Redesigning an antibody against phenol hydroxylase

The target is phenol hydroxylase from Gammaproteobacteria, or possibly one domain of it: MGQRQTHDCYVHVTNRRADGFVEFDFSFGDADLYIEMILPEAAFEEFCTHNDAARISPEQAARWEAERQKWREGGL

The starting antibody Fv, with VH and VL each numbered sequentially: VH: EVQLVESGGGLVQPGGSLRLSCAASGFDELFLILHWVRQAPGKGLEWVAYIFARADMTDYADSVKGRFTISADTSKNTAYLQMNSLRAEDTAVYYCARGKAEPRGRITLYFDYWGQGTLVTVSS VL: DIQMTQSPSSLSASVGDRVTITCRASQDLGFFRAWYQQKPGKAPKLLIYSRHKLDSGVPSRFSGSGSGTDFTLTISSLQPEDFATYYCQQLIFFKTTFGQGTKVEIK

In silico complex, binder last:
Amino acid sequence: MGQRQTHDCYVHVTNRRADGFVEFDFSFGDADLYIEMILPEAAFEEFCTHNDAARISPEQAARWEAERQKWREGGL
Amino acid sequence: EVQLVESGGGLVQPGGSLRLSCAASGFDELFLILHWVRQAPGKGLEWVAYIFARADMTDYADSVKGRFTISADTSKNTAYLQMNSLRAEDTAVYYCARGKAEPRGRITLYFDYWGQGTLVTVSS
Amino acid sequence: DIQMTQSPSSLSASVGDRVTITCRASQDLGFFRAWYQQKPGKAPKLLIYSRHKLDSGVPSRFSGSGSGTDFTLTISSLQPEDFATYYCQQLIFFKTTFGQGTKVEIK
């Protein structure tokens, strides 16, 4: 089946770790809302296939990265 | 504003069944992700199950897999835990929990919101 | 499977003491870590998330630190309201694992 057009599932990989984990952001519906996630590579592939997830637009990726930078810099 | 209310606990015999409910309000329905966490009397916290209904995702702790089923009705913003083949070691306070959704941004997966808990006692 | 070892299981301390609780995880998941406080008869309350960030309304005497598989919760000057049980947490794929808890008691 094609993408879930009414909800527009999106992912943005932020880190592929040497130990086999993938860190990524996931959005379901509104691309301005996202969940930070981590999965082993095989589970990440299943997650993306199951949800028919697409990569976010470059504009959204930049917005998510700016928000992530704020969050990490706002630590102690 | 943000509330989680558990219900359905009670006294049940070993081998019996119960269905718990967790009604959520004040949350964004698009990211209805709910967990069940239990705590046996005098013991620590034990994660039980989660559901992310929008992504058709569930999983369970090994101790309950095959006996418990989590489900959700997203139109009612409610998750359910069907508990079958109950054992004495399932006796616990059952909490539902969920992370806070930040407007126009990140959803945290840490349990900032907890219900009051509902007691399940499995005893003859 | 993520396994969590929390230490100590209990400790006694006086108001004003510096208290440190340690958690060791079987895998390094970086910022997918949290600390919770629980008082008798109450649901747990989030203190620290994403390794070191304080939840809203949590006093600055609480701090989180650590790297790799070890991480700590520190209370710099223990207050009467801090006597409680503390749990560490690690999360992967919405699954979560709690440490077994540390009970902080008045001496």
């Amino acid at each position: 089946m094609g993408q879930r057009q009414t909800h527009d599932c999106y992912v943005h990989v932020t880190n592929r770790r040497a130990d086999g984990f993938v860190e990524f952001d996931f959005s379901f519906g509104d691309a301005d809302l996202y969940i930070e996630m981590i999965l082993p590579e095989a589970a990440f592939e299943e997650f993306c296939t199951h949800n028919d997830a697409a990569r976010i637009s470059p504009e959204q990726a930049a917005r998510w990265e700016a928000e992530r930078q704020k969050w990490r810099e706002g630590g102690l | 504003e943000v509330q989680l209310v558990e219900s359905g606990g009670g006294l049940v015999q070993p081998g019996g069944s119960l269905r718990l409910s967790c009604a959520a309000s004040g949350f964004d329905e698009l990211f209805l992700i709910l967990h069940w966490v239990r705590q046996a009397p005098g013991k620590g916290l034990e994660w039980v199950a989660y559901i992310f209904a929008r992504a058709d995702m569930t999983d369970y702790a090994d101790s309950v897999k095959g006996r418990f089923t989590i489900s959700a009705d997203t139109s009612k913003n409610t998750a359910y835990l069907q508990m079958n083949s109950l054992r004495a070691e399932d006796t616990a306070v059952y909490y539902c929990a969920r992370g806070k959704a930040e407007p126009r941004g990140r959803i945290t997966l840490y349990f900032d919101y907890w219900g009051q808990g509902t007691l399940v006692t499995v005893s003859s | 499977d993520i396994q969590m070892t929390q230490s100590p299981s209990s400790l006694s301390a006086s108001v004003g003491d510096r208290v440190t609780i340690t958690c060791r995880a079987s895998q390094d998941l970086g910022f997918f870590r949290a600390w919770y406080q629980q008082k008798p008869g109450k649901a747990p309350k989030l203190l620290i998330y994403s390794r070191h960030k304080l939840d809203s309304g949590v006093p600055s005497r609480f701090s989180g630190s650590g790297s790799g598989t070890d991480f700590t919760l520190t209370i710099s000057s223990l207050q009467p309201e801090d006597f409680a049980t503390y749990y560490c947490q690690q999360l992967i794929f919405f699954k979560t694992t709690f440490g077994q808890g540390t009970k902080v008691e008045i001496k």

Every structure and binding outcome here is a computed prediction, and none comes from a measurement.

Do VH p.Arg104Ser and p.Arg106Lys render the antibody less effective at binding the target? No, it is predicted to be more effective, and this becomes the running best. In CDR-H3, Arg104 only grazes target Asp32, whereas the small serine rests against target Trp71. VH Lys106 keeps the arginine's contacts with target Tyr34 and Glu36 and adds a salt bridge to that glutamate. Either replacement could account for the gain.

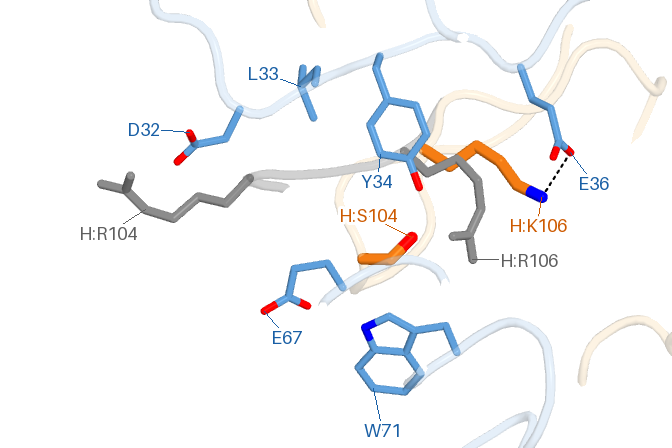
VH p.Arg106Lys and p.Arg104Ser, with old side chains in gray, new ones in orange and target residues, including Asp32, Tyr34, Glu36 and Trp71, in blue. The close-ups each come from a single predicted structure, whose polar contacts are dashed; the text follows the consensus of the predictions, so the two can differ.

Do VL p.Leu29Tyr and p.Phe32Ile do anything to binding at all? Not really: the prediction is neutral, and the running best stands. In CDR-L1, Tyr29 lies against target Phe21 as the leucine does, but Ile32 gives up the phenylalanine's contacts with target Glu36, Met37 and Ile38. The pose shifts, and VL Ile92 leaves target Phe21. The contacts don't explain why these losses cost so little.

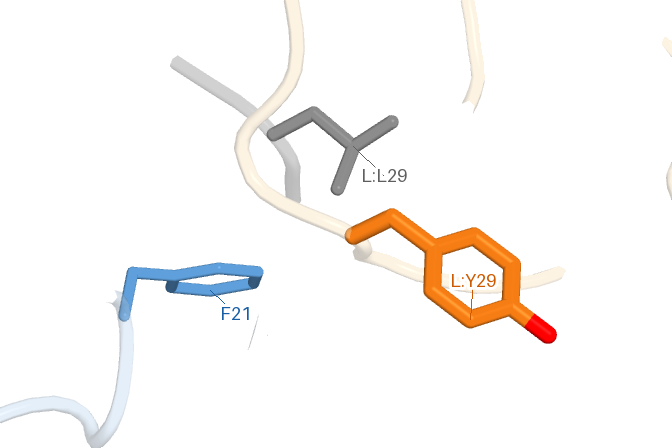
VL p.Leu29Tyr beside target Phe21, with the old binder laid onto the new pose.

With VH p.Asp28Asn, does the antibody become less sticky toward the target? No, it is modelled as about equally sticky, so the aspartate stays. Trading the acid for an amide removes this CDR-H1 residue's contact with target Leu33, while a shifted pose brings VH Leu32 against target Phe28. The two changes may offset each other.

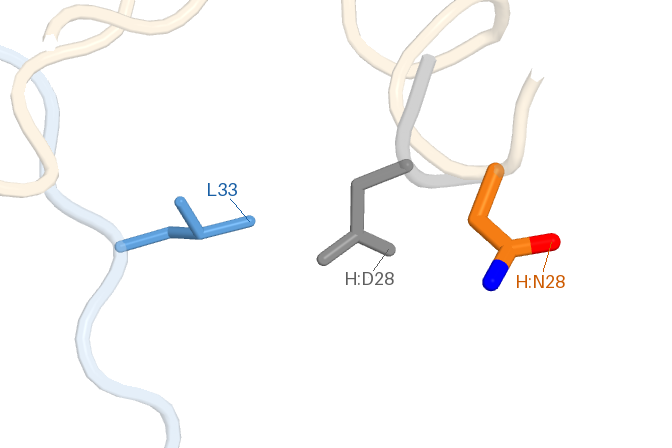
VH p.Asp28Asn near target Leu33.

Does VH p.Leu109Tyr confer improved recognition of the target? No, predicted recognition worsens, and the replacement is dropped. Leu109 in CDR-H3 makes a hydrophobic contact with target Ile35. A larger ring with a polar tip may not fit there, though the variant's pose is too uncertain to show what the tyrosine does.

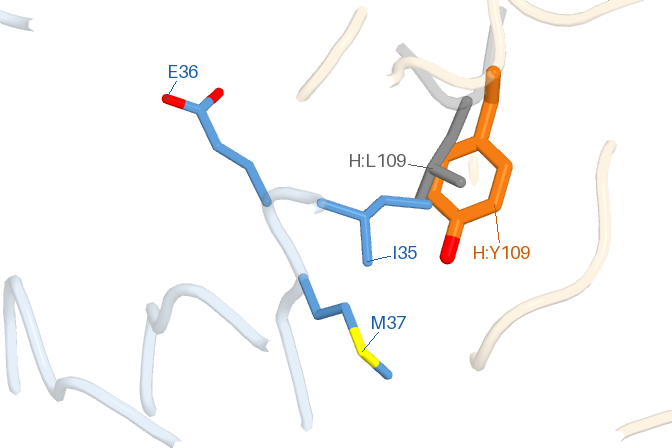
VH p.Leu109Tyr with target Ile35, Glu36 and Met37.

Do VH p.Ile33Thr and p.Ser104Gly help or hurt? They hurt predicted binding, and neither is kept. Ile33 in CDR-H1 sits against target Ile35, which the smaller, more polar threonine hardly reaches. VH Gly104 loses the serine's contact with target Trp71 and only brushes target Tyr34 and Arg68. The pose moves, bringing VL Leu29 onto target Ile38 and VL Phe94 onto target Ile35, apparently without making up the difference. Either replacement could be responsible.

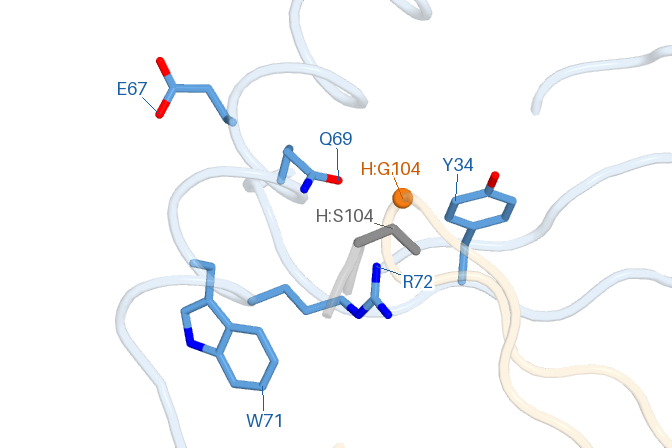
VH p.Ser104Gly among target residues including Tyr34, Trp71 and Arg72.

Does VH p.Ala53Thr make the antibody a less effective binder? No, it is predicted to be about as effective, and the running best is unchanged. Neither residue at this CDR-H2 position makes a lasting contact with the target. As the pose shifts, VL Leu29 picks up target Ile38 and VL Ile92 loses target Phe21.

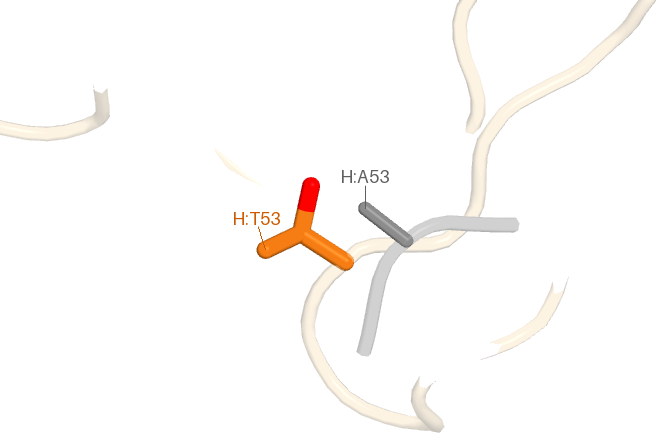
VH p.Ala53Thr, with no target residue close enough to draw.

Does VH p.Ala55Ile do anything to binding? Yes, it strengthens predicted binding and is carried forward. Ala55 in CDR-H2 offers a backbone hydrogen bond to target His50, whereas isoleucine reaches target Phe26, Phe47 and Asn51. Its branched hydrocarbon plausibly covers an aromatic patch that alanine is too short to use. The pose also adjusts: VL Leu29 meets target Ile38, VL Phe94 takes over from VH Ile33 at target Ile35, and VH Pro103 and Ser104 leave target Trp71.

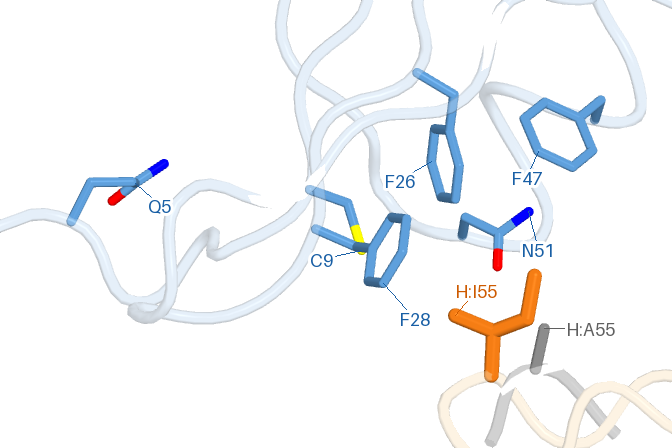
VH p.Ala55Ile among target residues including Phe26, Phe28, Phe47 and Asn51.

With VL p.Phe32Gln, does the antibody become less sticky? No, it is about as sticky in the prediction, and the phenylalanine stays. Its ring spans target Glu36, Met37 and Ile38, of which glutamine keeps only Ile38. Elsewhere, VH Ile107 gains target Phe28 and VL Ile92 loses target Phe21. Together with the earlier isoleucine at VL position 32, this suggests that the ring is dispensable.

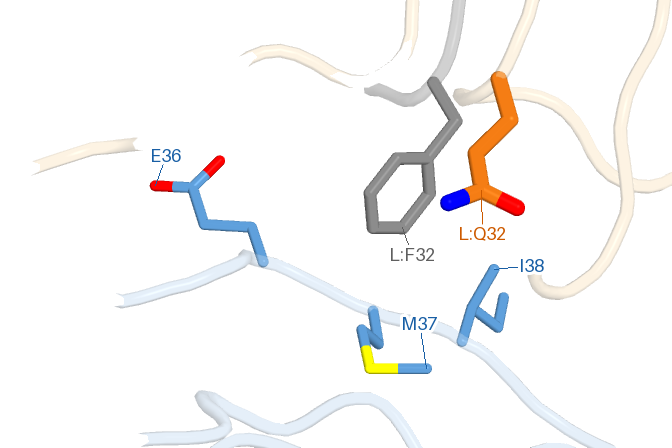
VL p.Phe32Gln beside target Glu36, Met37 and Ile38.

Does VH p.Arg54Ile confer improved recognition? No, predicted recognition is essentially unaffected, so it is not adopted. Arg54 in CDR-H2 leans on target Phe28, and isoleucine does the same while also reaching target His7. The position seems to supply nonpolar surface, with little need for a charge.

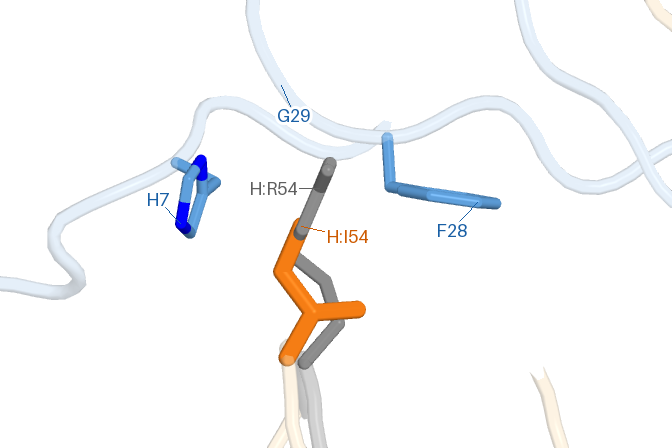
VH p.Arg54Ile with target His7, Phe28 and Gly29.

Does VL p.Gly30Arg help or hurt? Neither, by the prediction, and the glycine stays. This CDR-L1 glycine just skims target Arg17, so the replacement puts two positive charges close together. VL Ile92 also loses target Phe21, but VH Pro103 and Ser104 return to target Trp71, which may balance any repulsion.

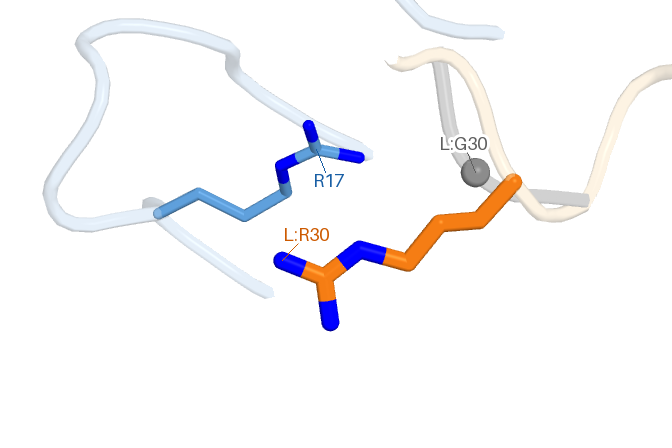
VL p.Gly30Arg next to target Arg17.

Does VL p.Asp28Val render the antibody less effective at binding? Yes, it is predicted to be less effective, and it is set aside. The backbone of Asp28 in CDR-L1 forms a hydrogen bond with target Arg17. With valine, that dwindles to a glancing contact, and VL Ile92 comes off target Pro40. Valine has the same backbone atoms, so the aspartate's charge or its influence on loop shape may be what holds them in place.

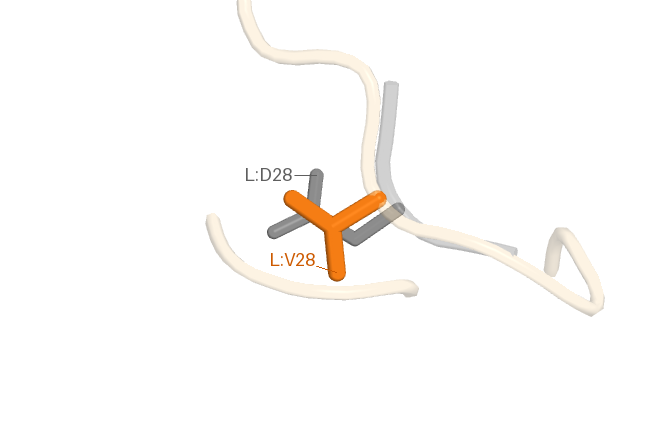
VL p.Asp28Val, with the old binder laid onto the new pose and no target residue close enough to draw.

Do VH p.Leu32Trp and VL p.Phe31Met do anything to binding at all? Not really: the computed effect is neutral, and neither is kept. VH position 32 in CDR-H1 has no consistent target contact as leucine or tryptophan. In CDR-L1, Met31 lies against target Glu36 just as the phenylalanine does, so an uncharged side chain still faces the acid.

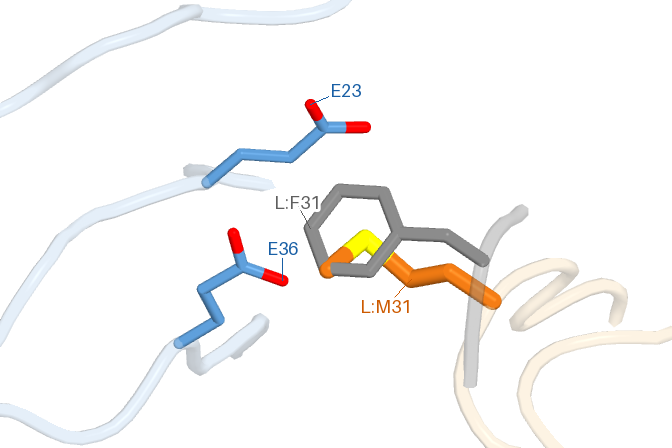
VL p.Phe31Met with target Glu23 and Glu36.

With VH p.Gly105Ala and VL p.Leu29Glu, does the antibody become less sticky? Yes, it is modelled as less sticky, and the running best stands. VH Ala105 preserves the glycine's backbone hydrogen bond with target Tyr34 and adds contact with target Leu33. VL Glu29 trades the leucine's contacts with target Phe21 and Ile38 for a backbone hydrogen bond to target Arg17. The decline comes even though VH Phe31 gains target Phe28 and Leu33, and VH Glu102 gains target Trp71. Putting a charge in place of a hydrophobic contact is a plausible cause, but this round cannot clear the alanine.

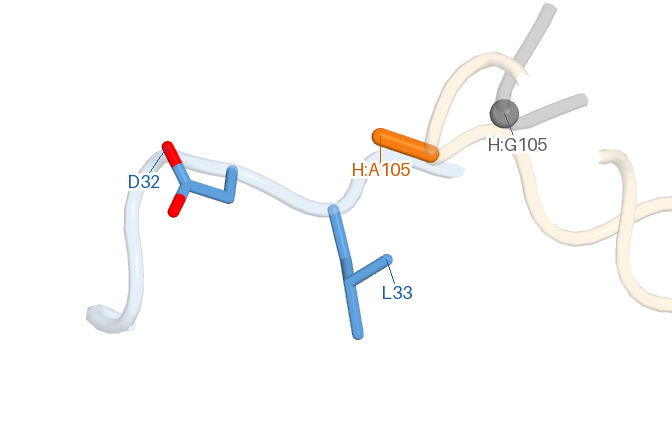
VH p.Gly105Ala near target Asp32 and Leu33.

Does VH p.Phe52Arg confer improved recognition of the target? No, predicted recognition becomes far worse, and the phenylalanine stays. Phe52 in CDR-H2 nestles against target Phe28 and Ile35. The arginine variant cannot be placed reliably, so its contacts are unknown, but a charged group is probably a poor match for those two oily side chains.

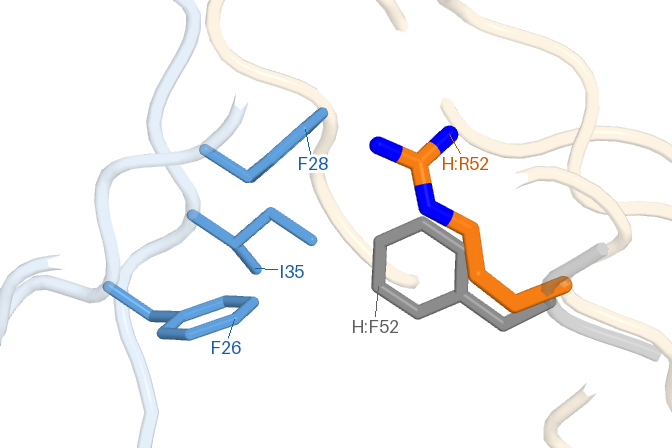
VH p.Phe52Arg laid onto the earlier design's pose, with target Phe26, Phe28 and Ile35.

Do VL p.Phe31Lys and p.Ile92Leu help or hurt? They help predicted binding, and both join the running best. Where VL Phe31 simply rests on target Glu36, lysine forms a salt bridge, something the earlier methionine cannot do. In CDR-L3, Leu92 keeps target Phe21 and exchanges target Pro40 for Ile38, while neighbouring VL Phe93 gains a hydrogen bond between its backbone and that of target Ile38. VH Ile107 loses target Ile35, and VL Leu29 loses target Ile38. The new polar bonds plausibly outweigh these losses, though the credit cannot be split between the replacements.

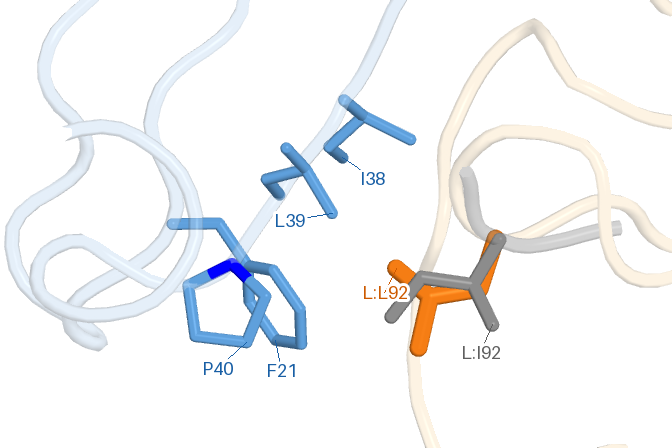
VL p.Ile92Leu with target Phe21, Ile38, Leu39 and Pro40.

Does VL p.Phe93Gly render the antibody less effective at binding? No, it is predicted to be more effective, and the glycine is carried forward. Removing this CDR-L3 ring sacrifices its contacts with target Met37, Leu39 and Phe47, but the backbone bond to target Ile38 survives. VL Phe94 now reaches target Phe47, VL Leu92 gains target Pro40, and VH Ile107 regains target Ile35. Glycine may give the surrounding residues room to settle.

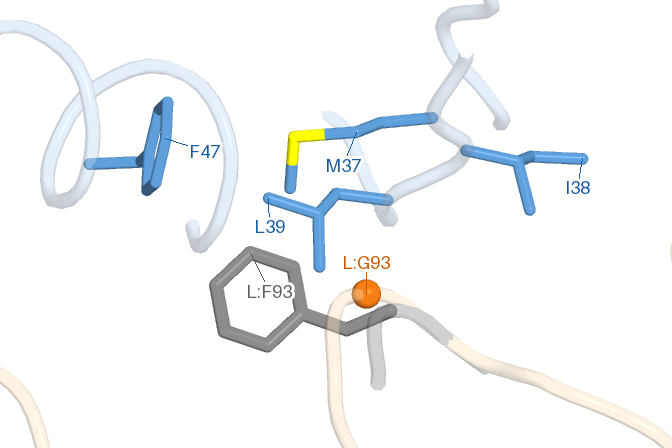
VL p.Phe93Gly with target Met37, Ile38, Leu39 and Phe47.

Does VH p.Ala101Lys do anything to binding? Not really: it is predicted to be neutral and is left out. Ala101 in CDR-H3 has no stable contact with the target. The longer lysine reaches target Leu33, but that leucine offers its charge no partner, and the contact appears to add little.

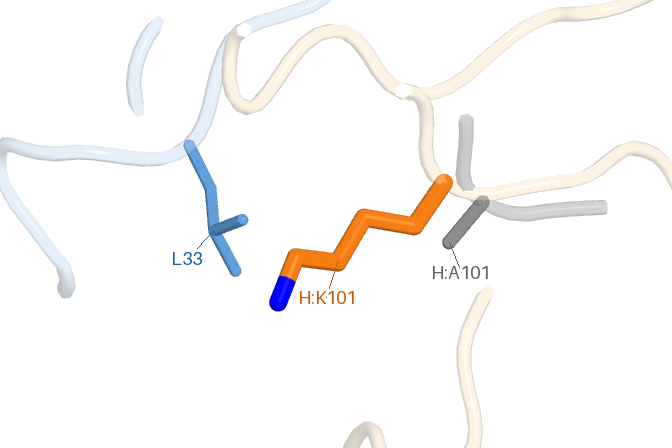
VH p.Ala101Lys beside target Leu33.

With VH p.Leu32Phe, does the antibody become less sticky toward the target? No, it is expected to be about equally sticky, and the leucine stays. Neither side chain engages the target consistently. As with tryptophan at this CDR-H1 position, the extra aromatic bulk seems to go unused.

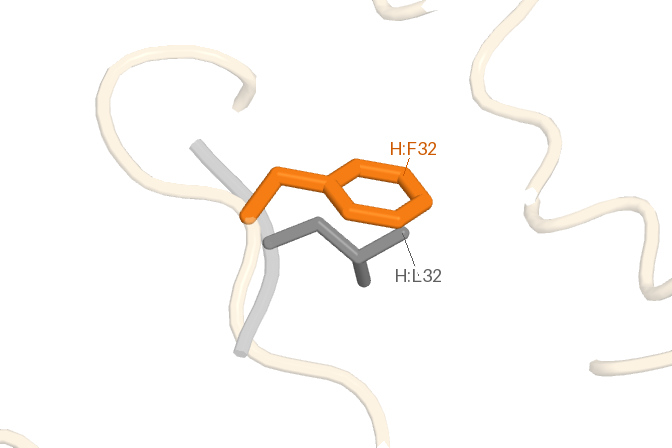
VH p.Leu32Phe, with no target residue near enough to draw.

The overall best design carries VH p.Ala55Ile, p.Arg104Ser and p.Arg106Lys, together with VL p.Phe31Lys, p.Ile92Leu and p.Phe93Gly. It is predicted to bind far better than the starting antibody, with moderate confidence in the modelled interface.

Its sequence is: VH: EVQLVESGGGLVQPGGSLRLSCAASGFDELFLILHWVRQAPGKGLEWVAYIFARIDMTDYADSVKGRFTISADTSKNTAYLQMNSLRAEDTAVYYCARGKAEPSGKITLYFDYWGQGTLVTVSS VL: DIQMTQSPSSLSASVGDRVTITCRASQDLGKFRAWYQQKPGKAPKLLIYSRHKLDSGVPSRFSGSGSGTDFTLTISSLQPEDFATYYCQQLLGFKTTFGQGTKVEIK

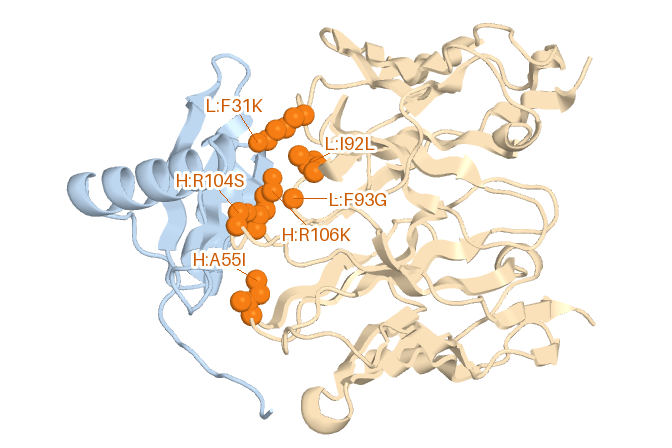
The whole final complex, with the target in pale blue, the antibody in pale orange and side chains that differ from the start as orange spheres.

So what does this target want from a binder? The predictions favor hydrophobic side chains over target Phe26, Phe28, Ile35 and Phe47, supplied by the rings of VH Phe52 and VL Phe94 and by aliphatic VH Ile55, Ile107 and Leu109. A second nonpolar patch, target Phe21, Ile38 and Pro40, is covered by VL Leu29 and Leu92.

They also favor well-placed polar bonds. VH Gly105 and Ile107 pair backbone to backbone with target Tyr34, and VL position 93 does so with target Ile38, faring better as glycine than as phenylalanine. Lysines at VH 106 and VL 31 complement target Glu36, and VH Ser104 sits against target Trp71, although each of these arrives alongside another replacement. Near target Arg17, VL position 28 does better as aspartate than as valine.

The predictions argue against arginine at VH 52 above all, and against tyrosine at VH 109. They also disfavor threonine at VH 33 combined with glycine at VH 104, and glutamate at VL 29 combined with alanine at VH 105. Extra bulk at VH 32, 53 or 101 brings no clear predicted gain, so a larger side chain looks most useful where it can reach target surface of matching chemistry.